The target is an aspartyl-phosphate phosphatase of the Spo0E family.

Target sequence: MTTALTYDACLEKIESLREKMIHAAAKHGMSHPLVLDYSQELDRAHNLAMMHNNNQGKNKPLKEAFEF

Starting nanobody, numbered sequentially along its chain: EVQLVESGGGLVQAGDSLRLSCTASGRSISSLNVAWFRQAPGKEREFVSVILLMFGLTDYADSVRGRFSISADSAKNTVYLQMNSLKPEDTAVYYCAVNSSLYVGGYLREDHYQHWGQGTQVTVSS

Predicted complex (target, then binder):
């Protein structure tokens, strides 16, 4: 069983991965392996955060946390 | 379920500009990868542009780079494709499409996207 992250830890990981992905895309282009790897990790963390949000039935929607 | 409606197509002359809109319902675009594809008569659908709204990142097919611009208005749940310096070879049905995964591998391929609009016709006469 993998170690579960709390909702807040998921949000922190999501933001860190987002920043890394943006930097890698600016440096190497959107199709570079680092960008793809970061986006995959980000997708997994996002799905986990959505599971926490659904289970809690209250926390602010994840989409609001990432709106630009 | 997400639904997409394209609008803004029409008949224009070479050199004109046109702005397409893709309005989503059922889900906010702010967590989506939103792309434009186009299909000319007798040809396969091809990638035009994408916006990765979670990241503020965009990409374009080489054939439209510098002429087309993709943008979004999250308050209206709408993505736009501004098409400038239109050429007859831009004549096609333009489709918007979305993917809800944050994994971006494959954004150039049509099979990456799960939901598609009905399309809007753009015709550029010489």
């Amino acid at each position: 069983m993998t170690t579960a992250l709390t909702y807040d830890a998921c949000l922190e990981k999501i933001e860190s991965l987002r920043e890394k992905m943006i930097h890698a895309a600016a440096k190497h282009g959107m199709s570079h392996p680092l960008v793809l790897d970061y986006s995959q990790e980000l997708d997994r963390a996002h799905n986990l955060a959505m599971m926490h949000n659904n289970n809690q039935g209250k926390n602010k929607p994840l989409k609001e946390a990432f709106e630009f | 379920e997400v639904q997409l409606v394209e609008s803004g197509g029409g008949l224009v002359q070479a050199g004109d500009s046109l702005r397409l809109s893709c309005t989503a319902s059922g889900r906010s675009i702010s967590s989506l990868n939103v792309a434009w594809f186009r299909q000319a008569p007798g040809k396969e659908r091809e990638f035009v542009s994408v916006i990765l709204l979670m990241f503020g990142l965009t990409d374009y097919a080489d054939s439209v780079r510098g002429r087309f611009s993709i943008s979004a208005d999250s308050a209206k749940n709408t993505v736009y494709l501004q098409m400038n310096s239109l050429k007859p070879e831009d004549t096609a049905v333009y489709y918007c499409a979305v993917n809800s995964s944050l994994y971006v591998g494959g954004y150039l391929r049509e099979d990456h996207y799960q939901h598609w609009g009905q399309g809007t016709q753009v015709t550029v006469s010489s």

All structures and binding outcomes here come from computation, not measurement.

What happens if the binder's Gly56 goes to Asp in CDR2, with Leu102 to Ile, Tyr103 to Arg and Gly105 to Gln in CDR3? The starting design, our reference, has no reliable pose, so its contacts are unknown.

Prediction: This is a poorer predicted binder. It has no reliable pose either, so contacts cannot tell us why.

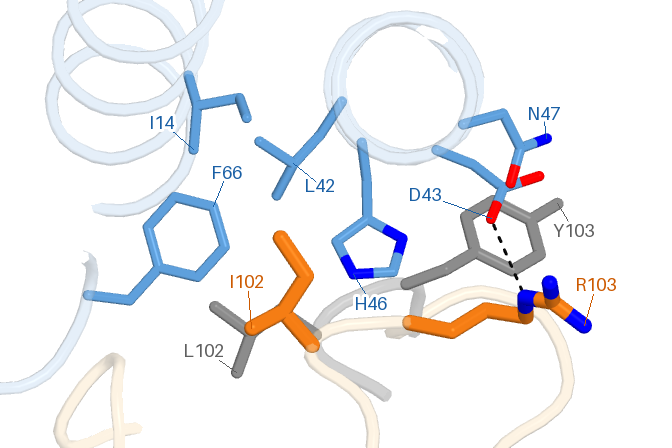
Leu102 to Ile and Tyr103 to Arg near target Leu42, Asp43 and His46, with old side chains gray, new ones orange and target residues blue. These views use one predicted model apiece and draw its polar contacts as dashes; the text goes by what most predictions agree on, which may be fewer bonds.

Suppose we change the binder's Leu53 to Met, Phe55 to Val, Ser101 to Tyr and Leu102 to Trp, shifting aromatic bulk from CDR2 to CDR3?

Prediction: The result is a poorer predicted binder, with no settled placement to explain it.

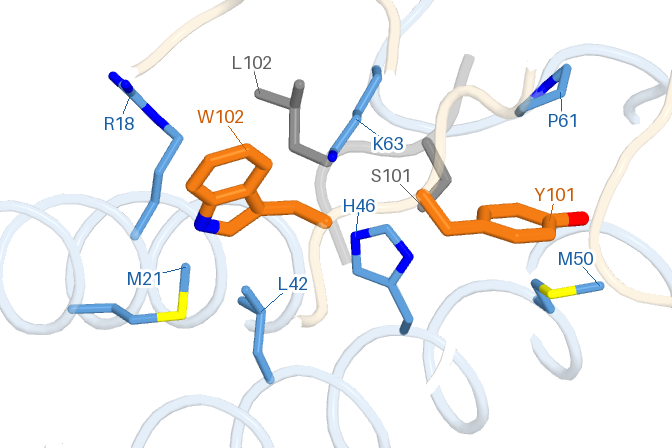
Leu102 to Trp and Ser101 to Tyr, with target Arg18, Met21, Leu42 and His46.

How about Ser30 to Arg in the binder's CDR1, with Leu52 to Pro, Leu53 to Lys and Phe55 to Val in CDR2?

Prediction: These changes give a poorer predicted binder, again with an uncertain pose. Proline may distort the strand entering CDR2, but no change is tested alone.

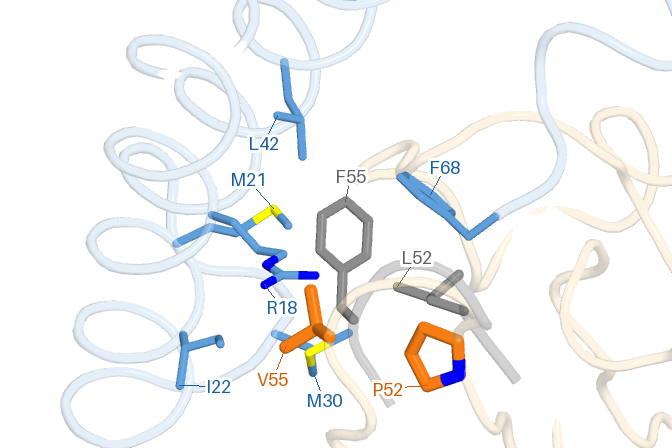
Phe55 to Val and Leu52 to Pro, with target Arg18, Met21, Ile22 and Met30.

What do the polar substitutions Ser28 to Asn, Ser30 to Thr, Asp59 to Arg and Gly105 to Ser do for the nanobody?

Prediction: They make it a poorer predicted binder. No dependable interface emerges, so the cause stays open.

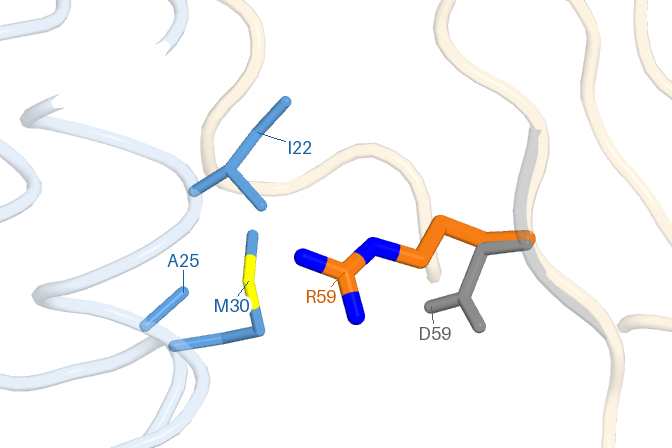
Asp59 to Arg, with target Ile22, Ala25 and Met30.

Does Ser100 to Arg alone, adding a positive charge to the binder's CDR3, matter?

Prediction: The design is about as good a predicted binder as the reference and is set aside. Arg100 finds no lasting partner on the target.

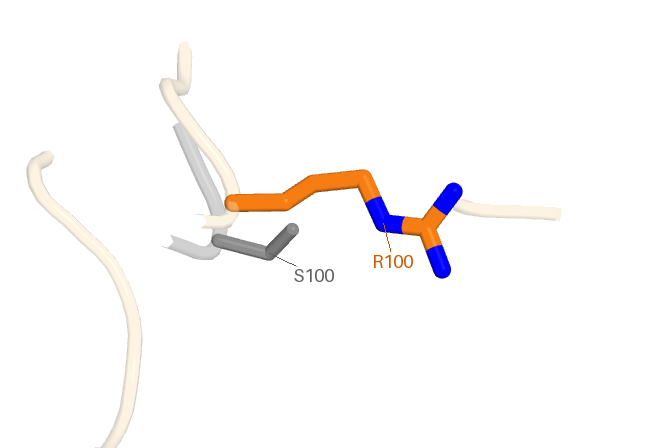
Ser100 to Arg, with no target residue near enough to draw.

And the binder's Ser31 to Thr, which adds a methyl group in CDR1?

Prediction: Predicted binding is essentially unchanged, and the reference stays. Thr31 makes no consistent contact with the target.

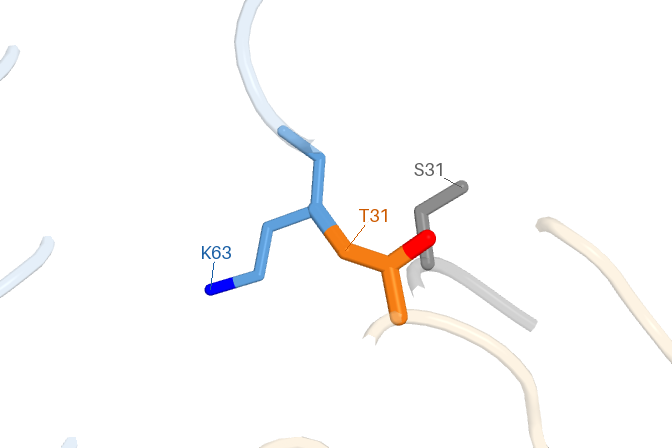
Binder Ser31 to Thr, with target Lys63.

What if the binder's Leu52 goes to Val, a shorter hydrophobic side chain?

Prediction: This is neither a better nor a poorer predicted binder. The pose remains unresolved, and Leu52 stays.

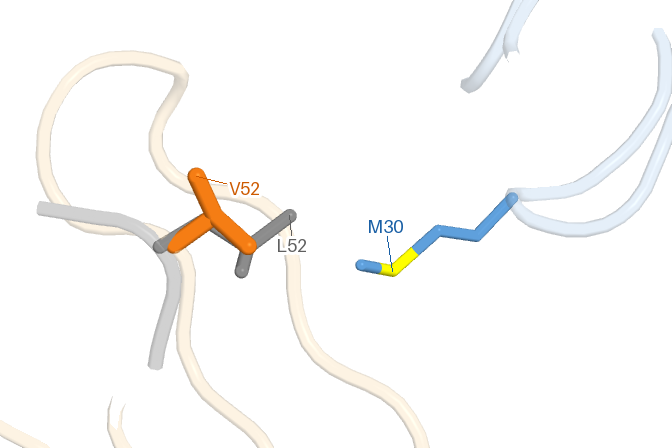
Leu52 to Val, with target Met30.

Now take Met54 to Asn, Asp59 to Gly, Ser101 to Arg and Leu102 to Lys. How does this more positively charged nanobody fare?

Prediction: It is a poorer predicted binder. Losing two hydrophobic side chains may contribute, though there is no trustworthy pose to check.

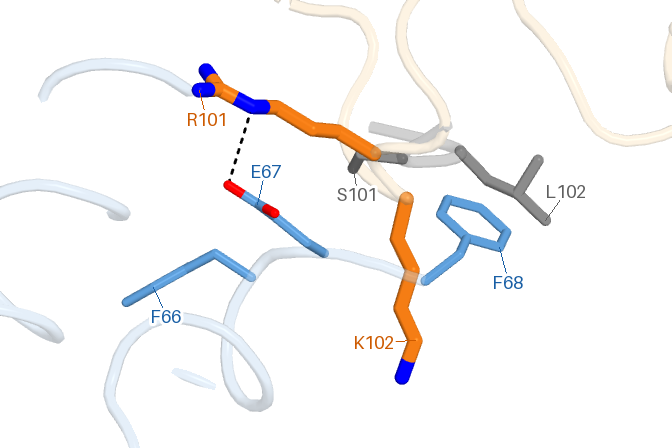
Leu102 to Lys and Ser101 to Arg, with target Phe66, Glu67 and Phe68.

What about a single added charge in the binder's CDR1, Ser28 to Lys?

Prediction: We get a comparable predicted binder, still without a clear pose, and the change is dropped.

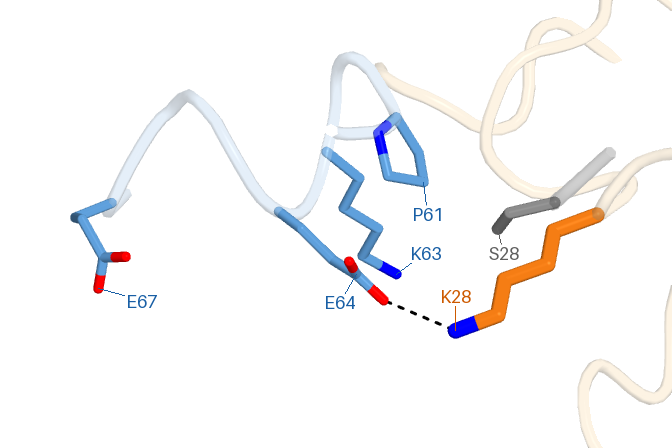
Ser28 to Lys, with target Lys63, Glu64 and Glu67.

Where do Leu52 to Trp, Phe55 to Asn, Leu57 to Val and Ser101 to Arg leave the nanobody?

Prediction: They leave it a poorer predicted binder, for reasons its uncertain pose cannot reveal. The starting design remains the reference.

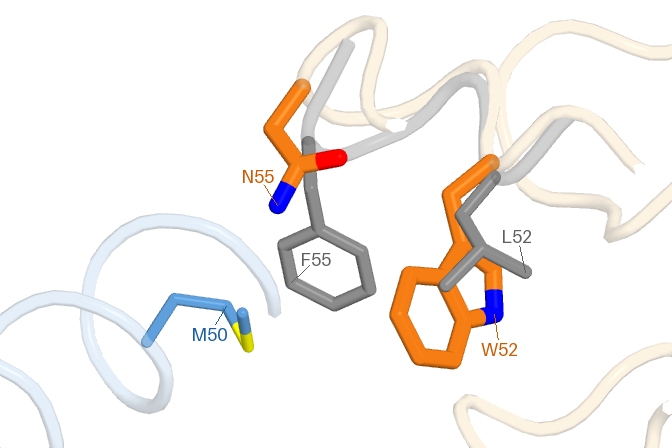
Phe55 to Asn and Leu52 to Trp, with target Met50.

What follows from Met54 to Arg, exchanging a flexible nonpolar side chain in the binder's CDR2 for a long charged one?

Prediction: This is a far better predicted binder and becomes the reference. A defined pose appears, with Arg54 lying against target Ala65 and Phe66. It hydrogen bonds to the backbone of Ala65, while its own backbone bonds to target Arg18. Arginine probably suits this spot because its stem can rest on nonpolar surface while its tip donates hydrogen bonds, which methionine's side chain cannot do.

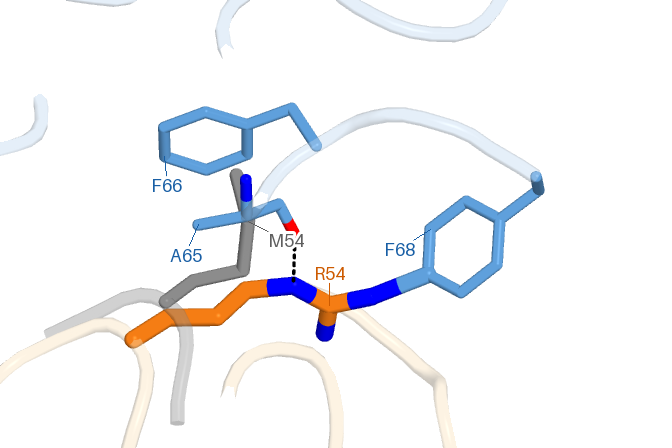
Met54 to Arg, with target Ala65, Phe66 and Phe68.

What if we now change the binder's Ser31 to Gly, Arg54 to Pro, Leu57 to His and Leu102 to Met? Besides Arg54's contacts, Ser31 touches target Ala65, Leu57 rests on Ala25 and Met30, and Leu102 meets Asp43, His46 and Phe66.

Prediction: A far poorer predicted binder results, and the defined pose is lost. Proline lacks arginine's reach and hydrogen bond donors, and histidine brings polarity to a nonpolar patch. Either could hurt, but the changes cannot be separated.

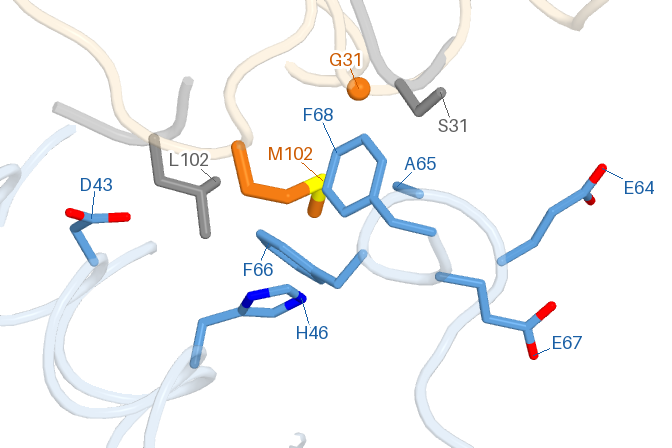
Leu102 to Met and binder Ser31 to Gly, with target Asp43, His46, Ala65 and Phe66.

How do Arg27 to Phe, Leu52 to Met, Arg54 to Val and Phe55 to Ile compare? In the reference, binder Arg27 lies on target Phe68, Leu52 on Met30, and Phe55 across Arg18, Met21, Ile22 and Leu42, while Arg54 holds Arg18, Ala65 and Phe66.

Prediction: The design is a poorer predicted binder, and its pose shifts. Phe27 only grazes Phe68, Met52 still meets Met30, and Ile55 keeps just Arg18 and Met21. Val54 retains the backbone bond to Arg18 but trades Ala65 and Phe66 for Leu42.

Elsewhere, binder Leu102 gains a backbone hydrogen bond to Asp43, but binder Ser31, Leu57 and Asp59 lose Ala65, Ala25 and Met30 respectively. A looser hold on the target's C-terminal stretch is one plausible cause.

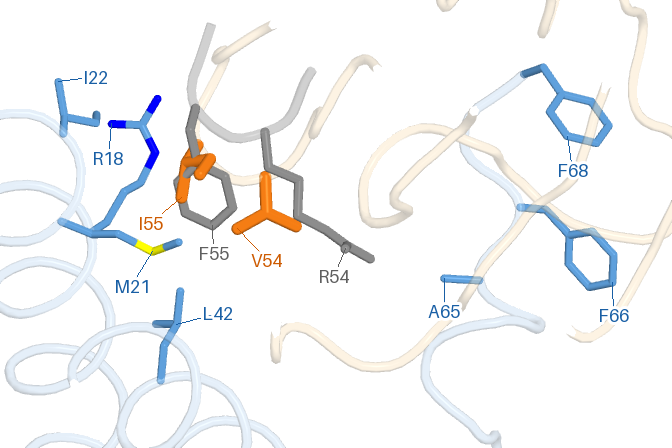
Phe55 to Ile and Arg54 to Val, with target Arg18, Met21, Leu42, Ala65 and Phe66.

Consider Arg54 to Phe, Phe55 to Ser, Thr58 to Asp and Ser100 to Gly. Binder Arg54 and Phe55 both engage target Arg18 and the nearby nonpolar surface, Thr58 just brushes Met30, and Ser100 has no regular partner. What should we expect?

Prediction: This is a much poorer predicted binder, with no credible pose. Phenylalanine's ring cannot supply arginine's hydrogen bond, and serine offers little to cover Met21. Those losses are likely suspects, though neither is isolated.

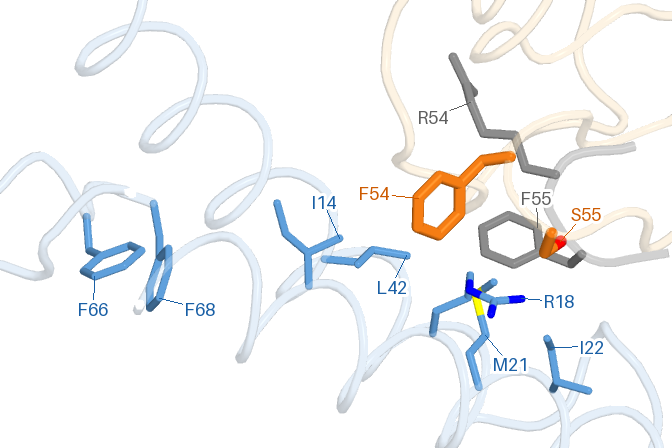
Arg54 to Phe and Phe55 to Ser, with target Arg18, Met21, Ile22, Leu42 and Phe66.

The binder's Val104, in CDR3, sits against target Met21 and Ser39 and bonds to Ser39 through its backbone. What does Val104 to Ile do?

Prediction: It yields a better predicted binder, our new reference. Ile104 keeps those contacts and also reaches target Leu36, while binder Tyr107 now touches target Ser31. The extra carbon probably fills the hydrophobic space between the helices more fully, without disturbing the backbone bond.

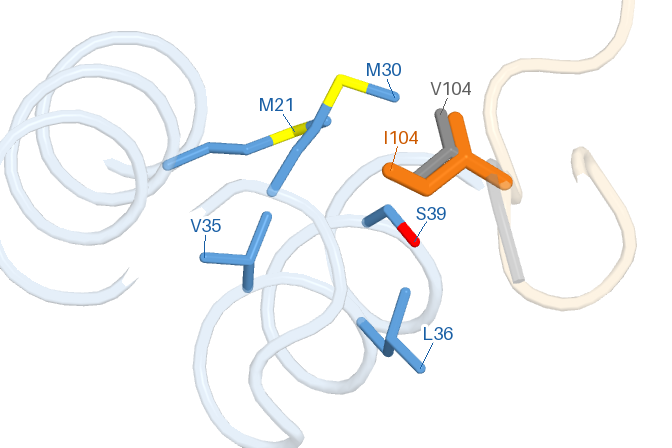
Val104 to Ile, with target Met21, Met30, Val35, Leu36 and Ser39.

What comes of adding the binder changes Ser31 to Thr, Phe55 to Leu, Ser100 to Arg and Tyr103 to Asn? Ser31 touches target Ala65, Phe55 spans Arg18, Met21, Ile22 and Leu42, Ser100 has no stable contact, and Tyr103 lies along Ser39, Gln40 and Asp43.

Prediction: Together they make a better predicted binder, and all are kept. Thr31 skims target Glu67, Leu55 keeps Arg18 and Met21, Arg100 stays unpartnered, and Asn103 keeps Gln40 and Asp43. Arg54 loses its bond to Ala65, and Ile104 loses its packing against Ser39.

These thinner contacts do not explain the gain. Thr31 and Arg100 each made little difference in the starting design, which hints at Leu55 or Asn103, but that background was different.

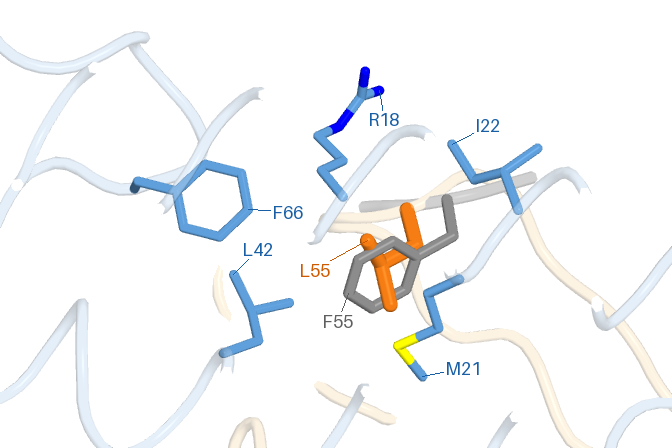
Phe55 to Leu, with target Arg18, Met21, Ile22 and Leu42.

This design is the best overall, a far better predicted binder than the start, with an interface modelled at moderate confidence.

Final sequence: EVQLVESGGGLVQAGDSLRLSCTASGRSISTLNVAWFRQAPGKEREFVSVILLRLGLTDYADSVRGRFSISADSAKNTVYLQMNSLKPEDTAVYYCAVNRSLNIGGYLREDHYQHWGQGTQVTVSS

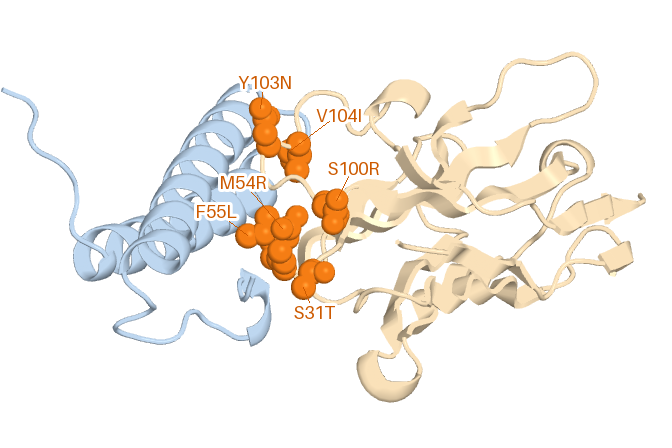
The whole final complex, with the target pale blue, the binder pale orange and side chains that differ from the start as orange spheres.

So what does this target want? The predictions favor aliphatic side chains on its helical face and the adjoining loop. In CDR2, Leu52 covers target Met30, which Asp59 also touches, Leu55 meets Arg18 and Met21, and Leu57 meets Ile22 and Ala25. In CDR3, Leu102 lies against target Leu42, Asp43 and His46, and Ile104, favored over valine, contacts Met21, Met30 and Leu36.

Polar groups complete the modelled fit. Binder Asn103 lies by target Gln40 and Asp43, Ile104's backbone bonds to Ser39, and Tyr107 rests on target Met30 and Ser31 while bonding to the latter's backbone.

The predictions also favor arginine at binder position 54, the single change with the largest benefit, although it is not among the final model's main contacts. They argue against replacing it, or putting polar residues at 55, 57 or 102, with the caution that each of those substitutions came bundled with others.